# Substitutions in a minibinder designed against ribosomal protein bS6

The target was the small ribosomal subunit protein bS6 from an unclassified member of the Caldilineaceae.

Target sequence: MGRVQTRGRSGGLMSADTRTYELVYVLPPELRDLELENAHQEVLQVIDRNDGKIVFENSWGIRKLAYPIDKKTEGHYTMLHIDLDPSKVVDVERLLNLSENVMRYLIIRDPVA

Starting binder sequence: MEVIEEKTFEVDGRKVKVEQFEDGLLMVDNPEAPEKTATYLFISFSGRYAFDGPPKSELSEEEIEELEKNQKILLAAAKEYLKEKENQ

Every structure and binding outcome described here is a prediction from a computed model of the interface, and none was measured.

## Trial 1: E2S

The substitution E2S improved predicted affinity for the target. Binder E2, in a loop at the start of the chain, had made no steady contact, whereas serine formed a hydrogen bond to the backbone of target S59. A short polar side chain is well suited to reaching an exposed backbone group on a strand, and this bond may explain the gain. Elsewhere, binder M1 lost its contact with target W60, and binder F51 its backbone hydrogen bond to target R104. E2S became part of the baseline, the best design so far.

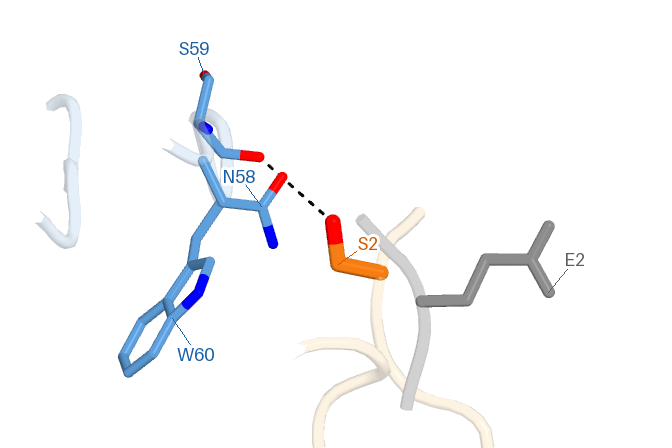
E2S near target N58, S59 and W60, with the old side chain in gray, the new one in orange and target residues in blue. The close-ups each come from a single predicted structure, whose polar contacts are dashed; the text counts only contacts that most of the models share.

## Trial 2: P34D

Against the baseline, P34D was predicted to give a binder of about the same strength. Neither proline nor aspartate at this loop position touched the target steadily, so the added charge probably had nothing to act on. The baseline kept P34.

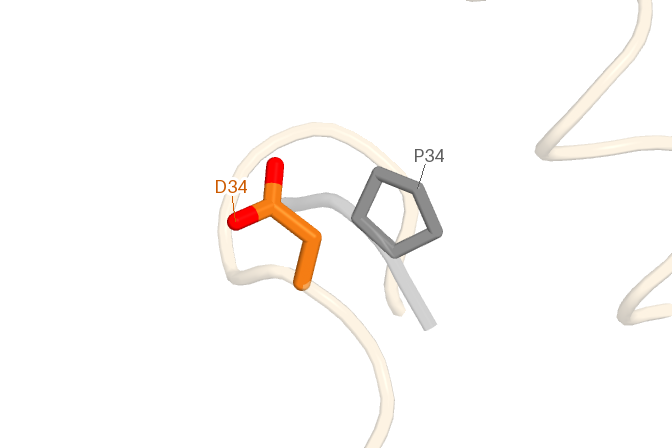
P34D, with no target residue close enough to be drawn.

## Trial 3: F21L

Relative to the baseline, F21L made the modelled interaction weaker. Binder F21, on the second strand, lay against both W60 and R63 of the target. Leucine held on to W60 but lost R63. A phenyl ring offers a broad face to both a tryptophan and an arginine, and the shorter, branched leucine apparently could not span the pair. New contacts from binder D23 to target W60 and from binder M27 to target R63 did not make up the difference, and F21 stayed.

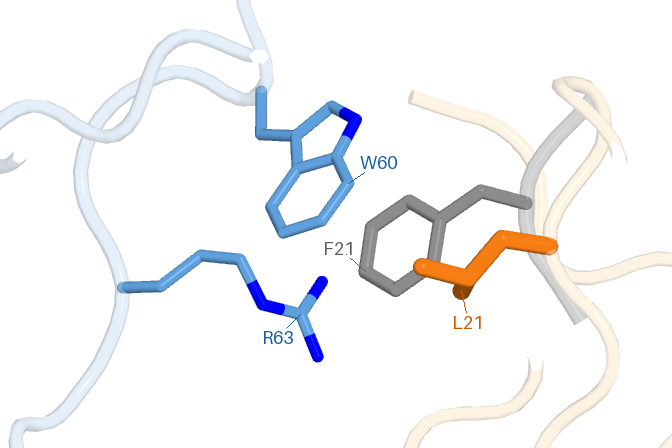
F21L beside target W60 and R63.

## Trial 4: F21Y

With F21Y, the binder's predicted grip on the target loosened. Tyrosine still rested against target W60, but it met target R63 through a hydrogen bond in place of the earlier packing. Together with the leucine result, this suggested that close packing against R63 mattered, and that a hydrogen bond was a poor replacement for it. The substitution was dropped.

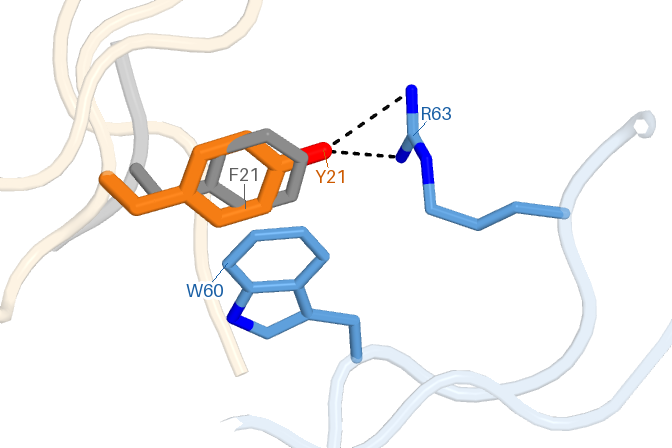
F21Y beside target W60 and R63.

## Trial 5: F21M

The computed effect of F21M on binding was roughly neutral. Like phenylalanine, methionine touched both target W60 and R63. Binder M1 also gained a contact with target N58, while binder D23 and M27 reached target W60. The position therefore did not seem to require an aromatic ring, provided that a nonpolar side chain could lie along both partners. With no clear gain, the baseline retained F21.

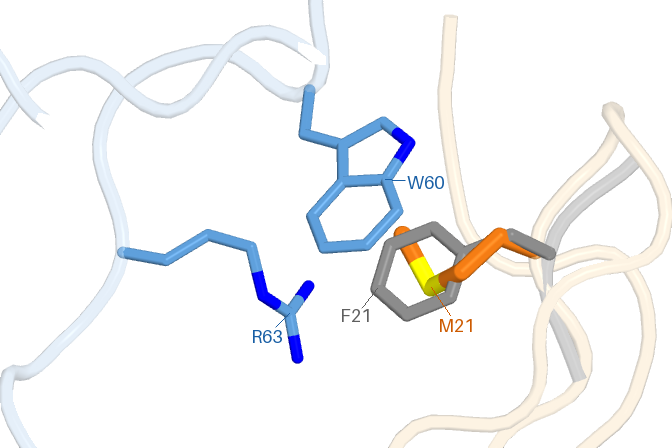
F21M beside target W60 and R63.

## Trial 6: E19F and F21Y

Together, E19F and F21Y greatly weakened predicted affinity. In the baseline, binder E19 formed a salt bridge with target R63, while F21, on the same strand, lay against target R63 and W60. The variant could not be placed on the target with confidence, so its contacts could not be read. Disturbing both interactions with R63 is a plausible cause. F21Y alone had cost less, which pointed to a role for E19, although E19F was not tried by itself. Neither substitution was kept.

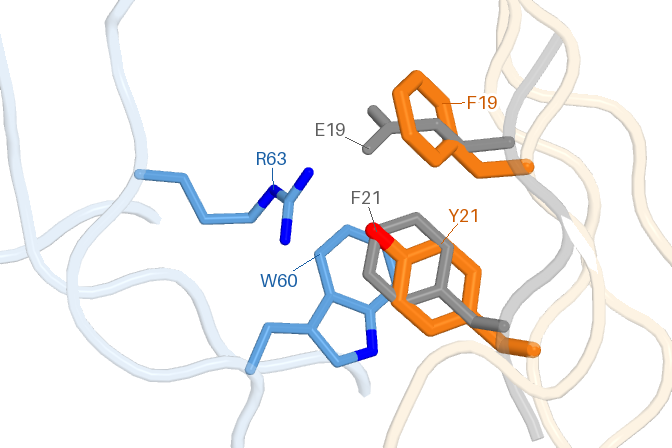
E19F and F21Y with target W60 and R63.

## Trial 7: T39A

T39A was predicted to make a better binder than the baseline. At this loop position, threonine and alanine alike only grazed target A66. The new contact appeared elsewhere, between binder P55 and target Y67. Removing a branched side chain may have let the nearby loops settle differently, but the contacts at position 39 did not explain the gain. T39A was carried forward.

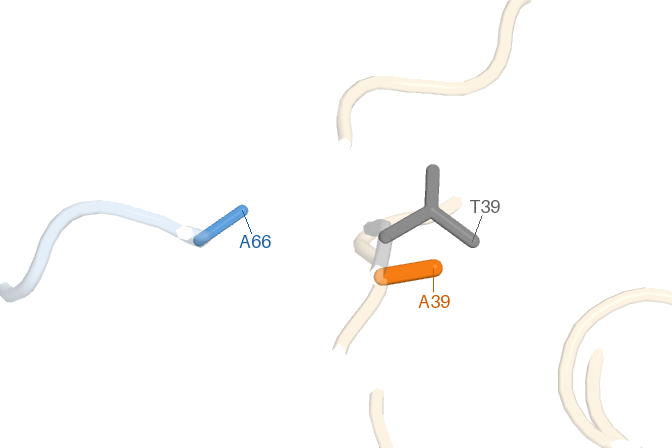
T39A near target A66.

## Trial 8: D23W and F42K

Combining D23W with F42K made the modelled interaction far weaker. Binder D23, in a loop, had touched target F56 and M79 and formed hydrogen bonds with target N58 and W60. Binder F42, on the fourth strand, had sat against a hydrophobic patch made of target V24, W60, L106 and I108.

No reliable bound arrangement emerged for the variant. Burying a charged lysine in that patch would be expected to be costly, and a tryptophan might have crowded the loop, but the two effects could not be separated. Both substitutions were discarded.

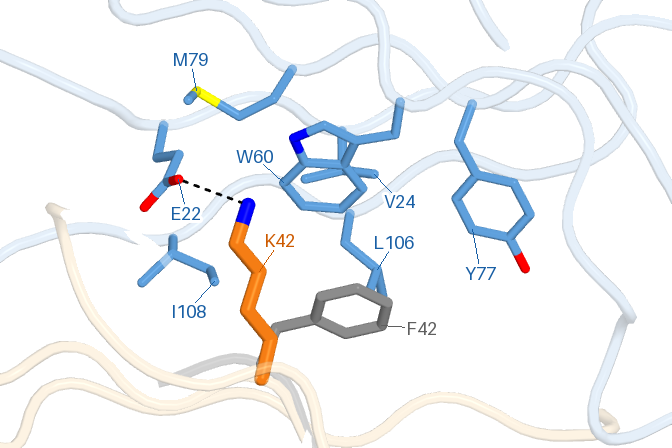
F42K among target E22, V24, W60, Y77, M79, L106 and I108.

## Trial 9: G53A

G53A left the binder's predicted hold about as it was. Glycine in this loop only brushed target A66, Y67 and R104. With alanine, the backbone formed a hydrogen bond to target Y67, but binder P55 lost its contact with that same tyrosine. The gain and loss may have cancelled, and G53 remained.

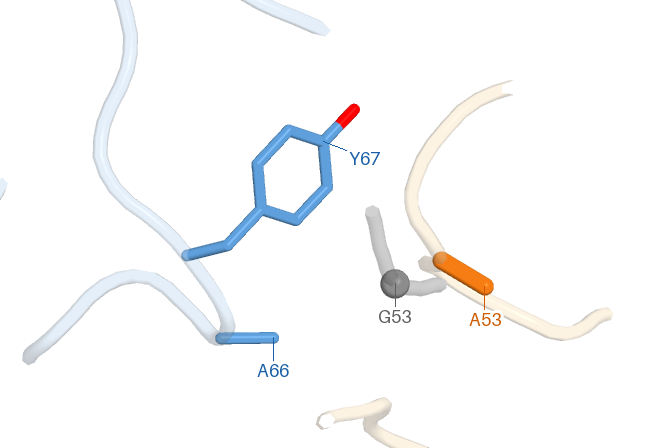
G53A near target A66 and Y67.

## Trial 10: I43M and S44N

The pair I43M and S44N had a favorable effect on computed binding. Both positions lay on the binder's fourth strand. Position 43 made no steady target contact as either isoleucine or methionine. At position 44, serine had scarcely reached target E22, whereas asparagine lay against it and formed a hydrogen bond, as its longer side chain and amide group allow. Binder F42 meanwhile lost contact with target I108.

The contacts made S44N the likelier contributor, but neither substitution was tried alone, and an indirect effect of I43M remained possible. Both joined the baseline.

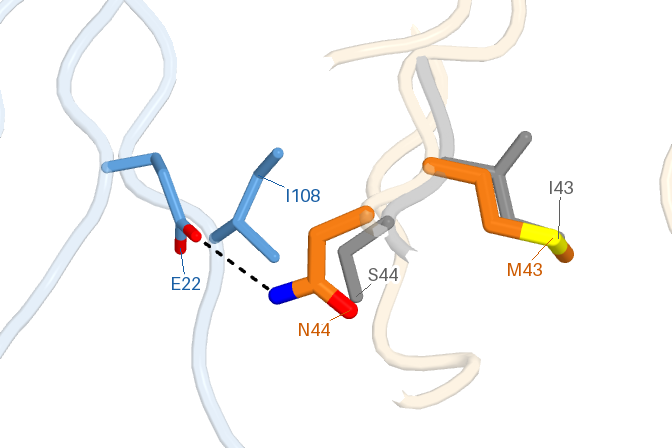
I43M and S44N with target E22 and I108.

## Trial 11: Y49W and D52H

Y49W with D52H lowered predicted affinity. On the fifth strand, binder Y49 had only skimmed target I108 and R109, and tryptophan made fuller contact with target P111 and V112. Binder D52 had touched target R104 and L106 and formed a salt bridge with R104. Histidine kept both neighbors and added target Y67, but offered R104 a hydrogen bond in place of the salt bridge.

Binder G53 gained a backbone hydrogen bond to target Y67, while the bonds from binder S2 and Y40 to the backbone of target S59 and L65, respectively, disappeared. Losing the charge pair and these bonds may have outweighed the extra packing, though neither substitution could be singled out. The baseline was unchanged.

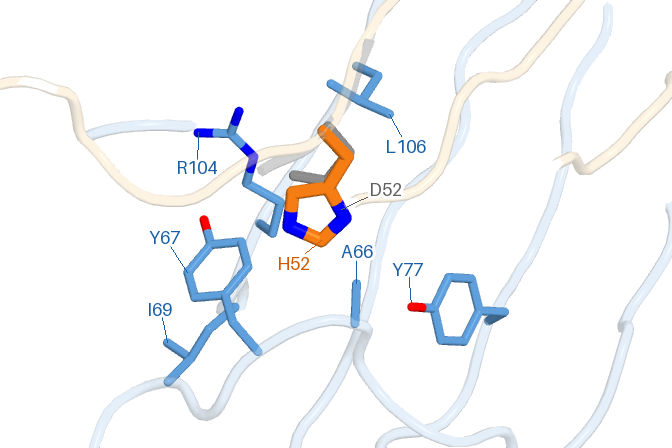
D52H among target A66, Y67, I69, Y77, R104 and L106.

## Trial 12: Y40F

Against the baseline, Y40F was expected to bind about equally well. Binder Y40, on the fourth strand, lay along target K64, L65 and A66 and formed hydrogen bonds to the backbone of K64 and L65. Phenylalanine, lacking the hydroxyl, lost those bonds but preserved the packing. The ring thus seemed to supply most of the benefit, perhaps because the hydrogen bonds largely replaced ones otherwise made with water. Y40 was retained.

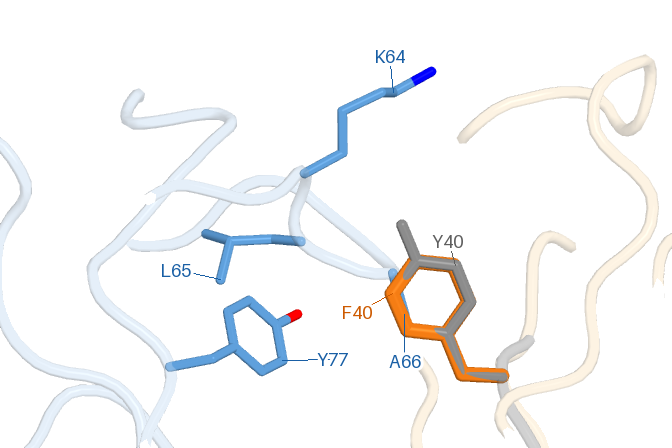
Y40F beside target K64, L65, A66 and Y77.

## Trial 13: D23G

D23G strengthened the modelled interaction relative to the baseline. Aspartate had touched target F56, N58 and M79, with hydrogen bonds to N58 and W60. Glycine gave up all of these and instead formed a backbone hydrogen bond to target H81, while binder L25 gained a contact with target M79.

Glycine can adopt backbone angles that are difficult for other residues, which may have let the loop approach H81. The change also removed a charge from partly nonpolar surroundings. D23G was carried forward.

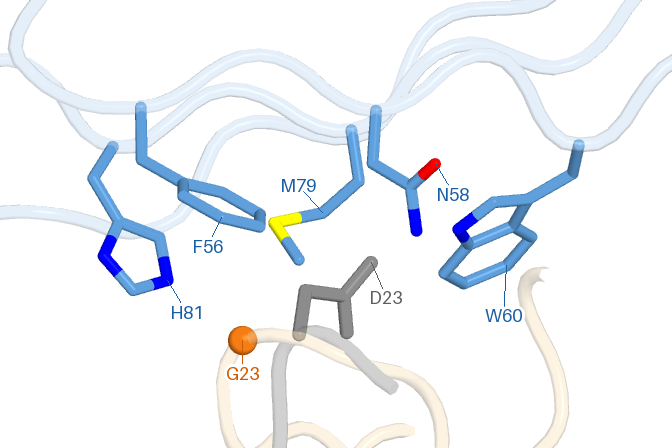
D23G near target F56, N58, W60, M79 and H81.

## Trial 14: L25D

L25D loosened the binder's predicted grip. Leucine, on the third strand, had nestled against target E22, W60, M79 and I108. Aspartate kept M79, and it touched and formed a hydrogen bond with target H81, but it lost W60 and I108 and brought a negative charge close to target E22. Binder G23 also lost its bond to H81, while binder M27 gained a contact with target R63. Charge repulsion and lost hydrophobic packing probably both contributed, and L25 stayed.

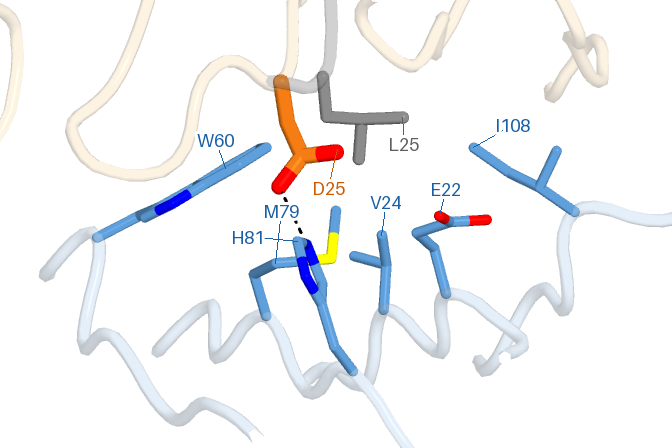
L25D among target E22, V24, W60, M79, H81 and I108.

## Trial 15: G23N

The computed effect of G23N was unfavorable. Asparagine touched target F56, but the backbone hydrogen bond to target H81 was gone. Since the neutral asparagine, like the aspartate before it, fared worse than glycine, charge alone seemed unlikely to explain the preference. Glycine's small size or backbone freedom fitted the results better, and G23 was kept.

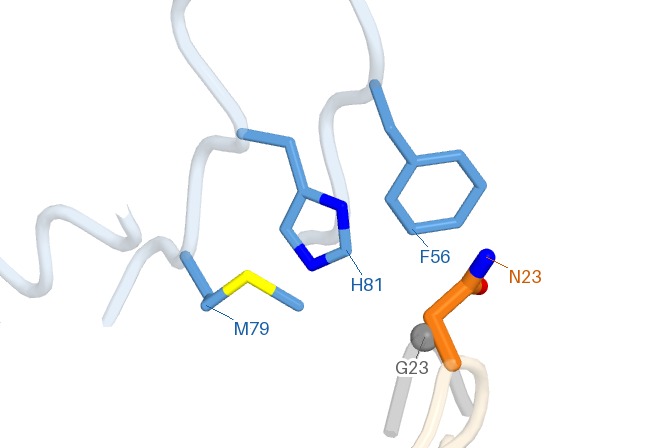
G23N near target F56, M79 and H81.

## Trial 16: L25M

L25M left predicted affinity essentially unchanged. Methionine reproduced leucine's contacts with target E22, W60, M79 and I108, and binder M27 picked up target R63. Set beside the aspartate result, this suggested that the site called for an uncharged, hydrophobic side chain, with some latitude in shape. The baseline kept L25.

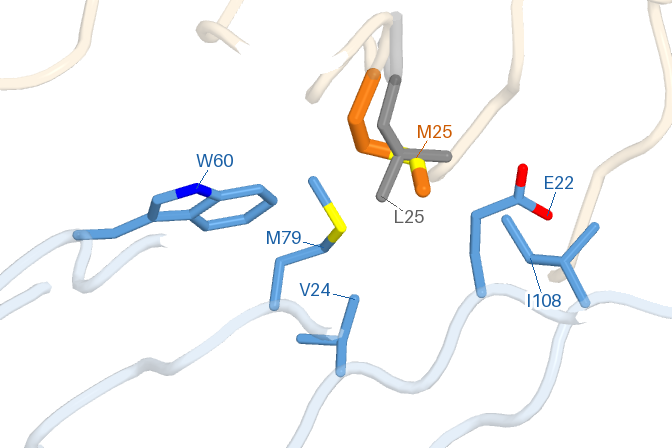
L25M among target E22, V24, W60, M79 and I108.

## The final design

The best design carried E2S, D23G, T39A, I43M and S44N. It was predicted to bind far better than the starting design, and its interface was modelled with confidence.

Final binder sequence: MSVIEEKTFEVDGRKVKVEQFEGGLLMVDNPEAPEKTAAYLFMNFSGRYAFDGPPKSELSEEEIEELEKNQKILLAAAKEYLKEKENQ

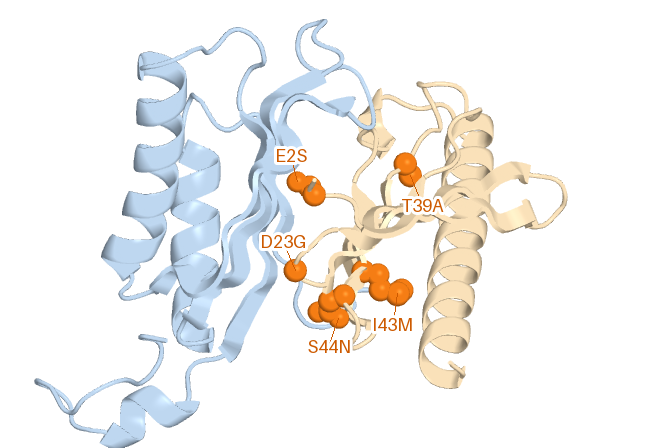
The whole final complex, with the target in pale blue, the binder in pale orange and the side chains that differ from the start as orange spheres.

## What this target wants from a binder

The predictions favor nonpolar side chains around target W60. Binder position 21 did best with phenylalanine or methionine, which reached both W60 and R63, and position 25 with leucine or methionine, which covered W60, M79 and I108. Binder F42 added contacts with target V24, W60 and L106, while either tyrosine or phenylalanine at position 40 served along target K64 to A66.

Around this core, the models favor serine at binder position 2 for the backbone of target S59, glycine at 23 for target H81, and alanine at 39. They also support keeping the acidic binder residues E19 and D52 opposite target R63 and R104, and N44 opposite target E22, although these positions were changed only alongside other substitutions.

The predictions argue against leucine or tyrosine at binder position 21, aspartate or asparagine at 23, an acid at 25 beside target E22 and, less certainly, a charge at 42. Extra contacts were not enough in themselves, and the models favored designs that preserved the hydrophobic packing and salt bridges while adding well-placed hydrogen bonds around them.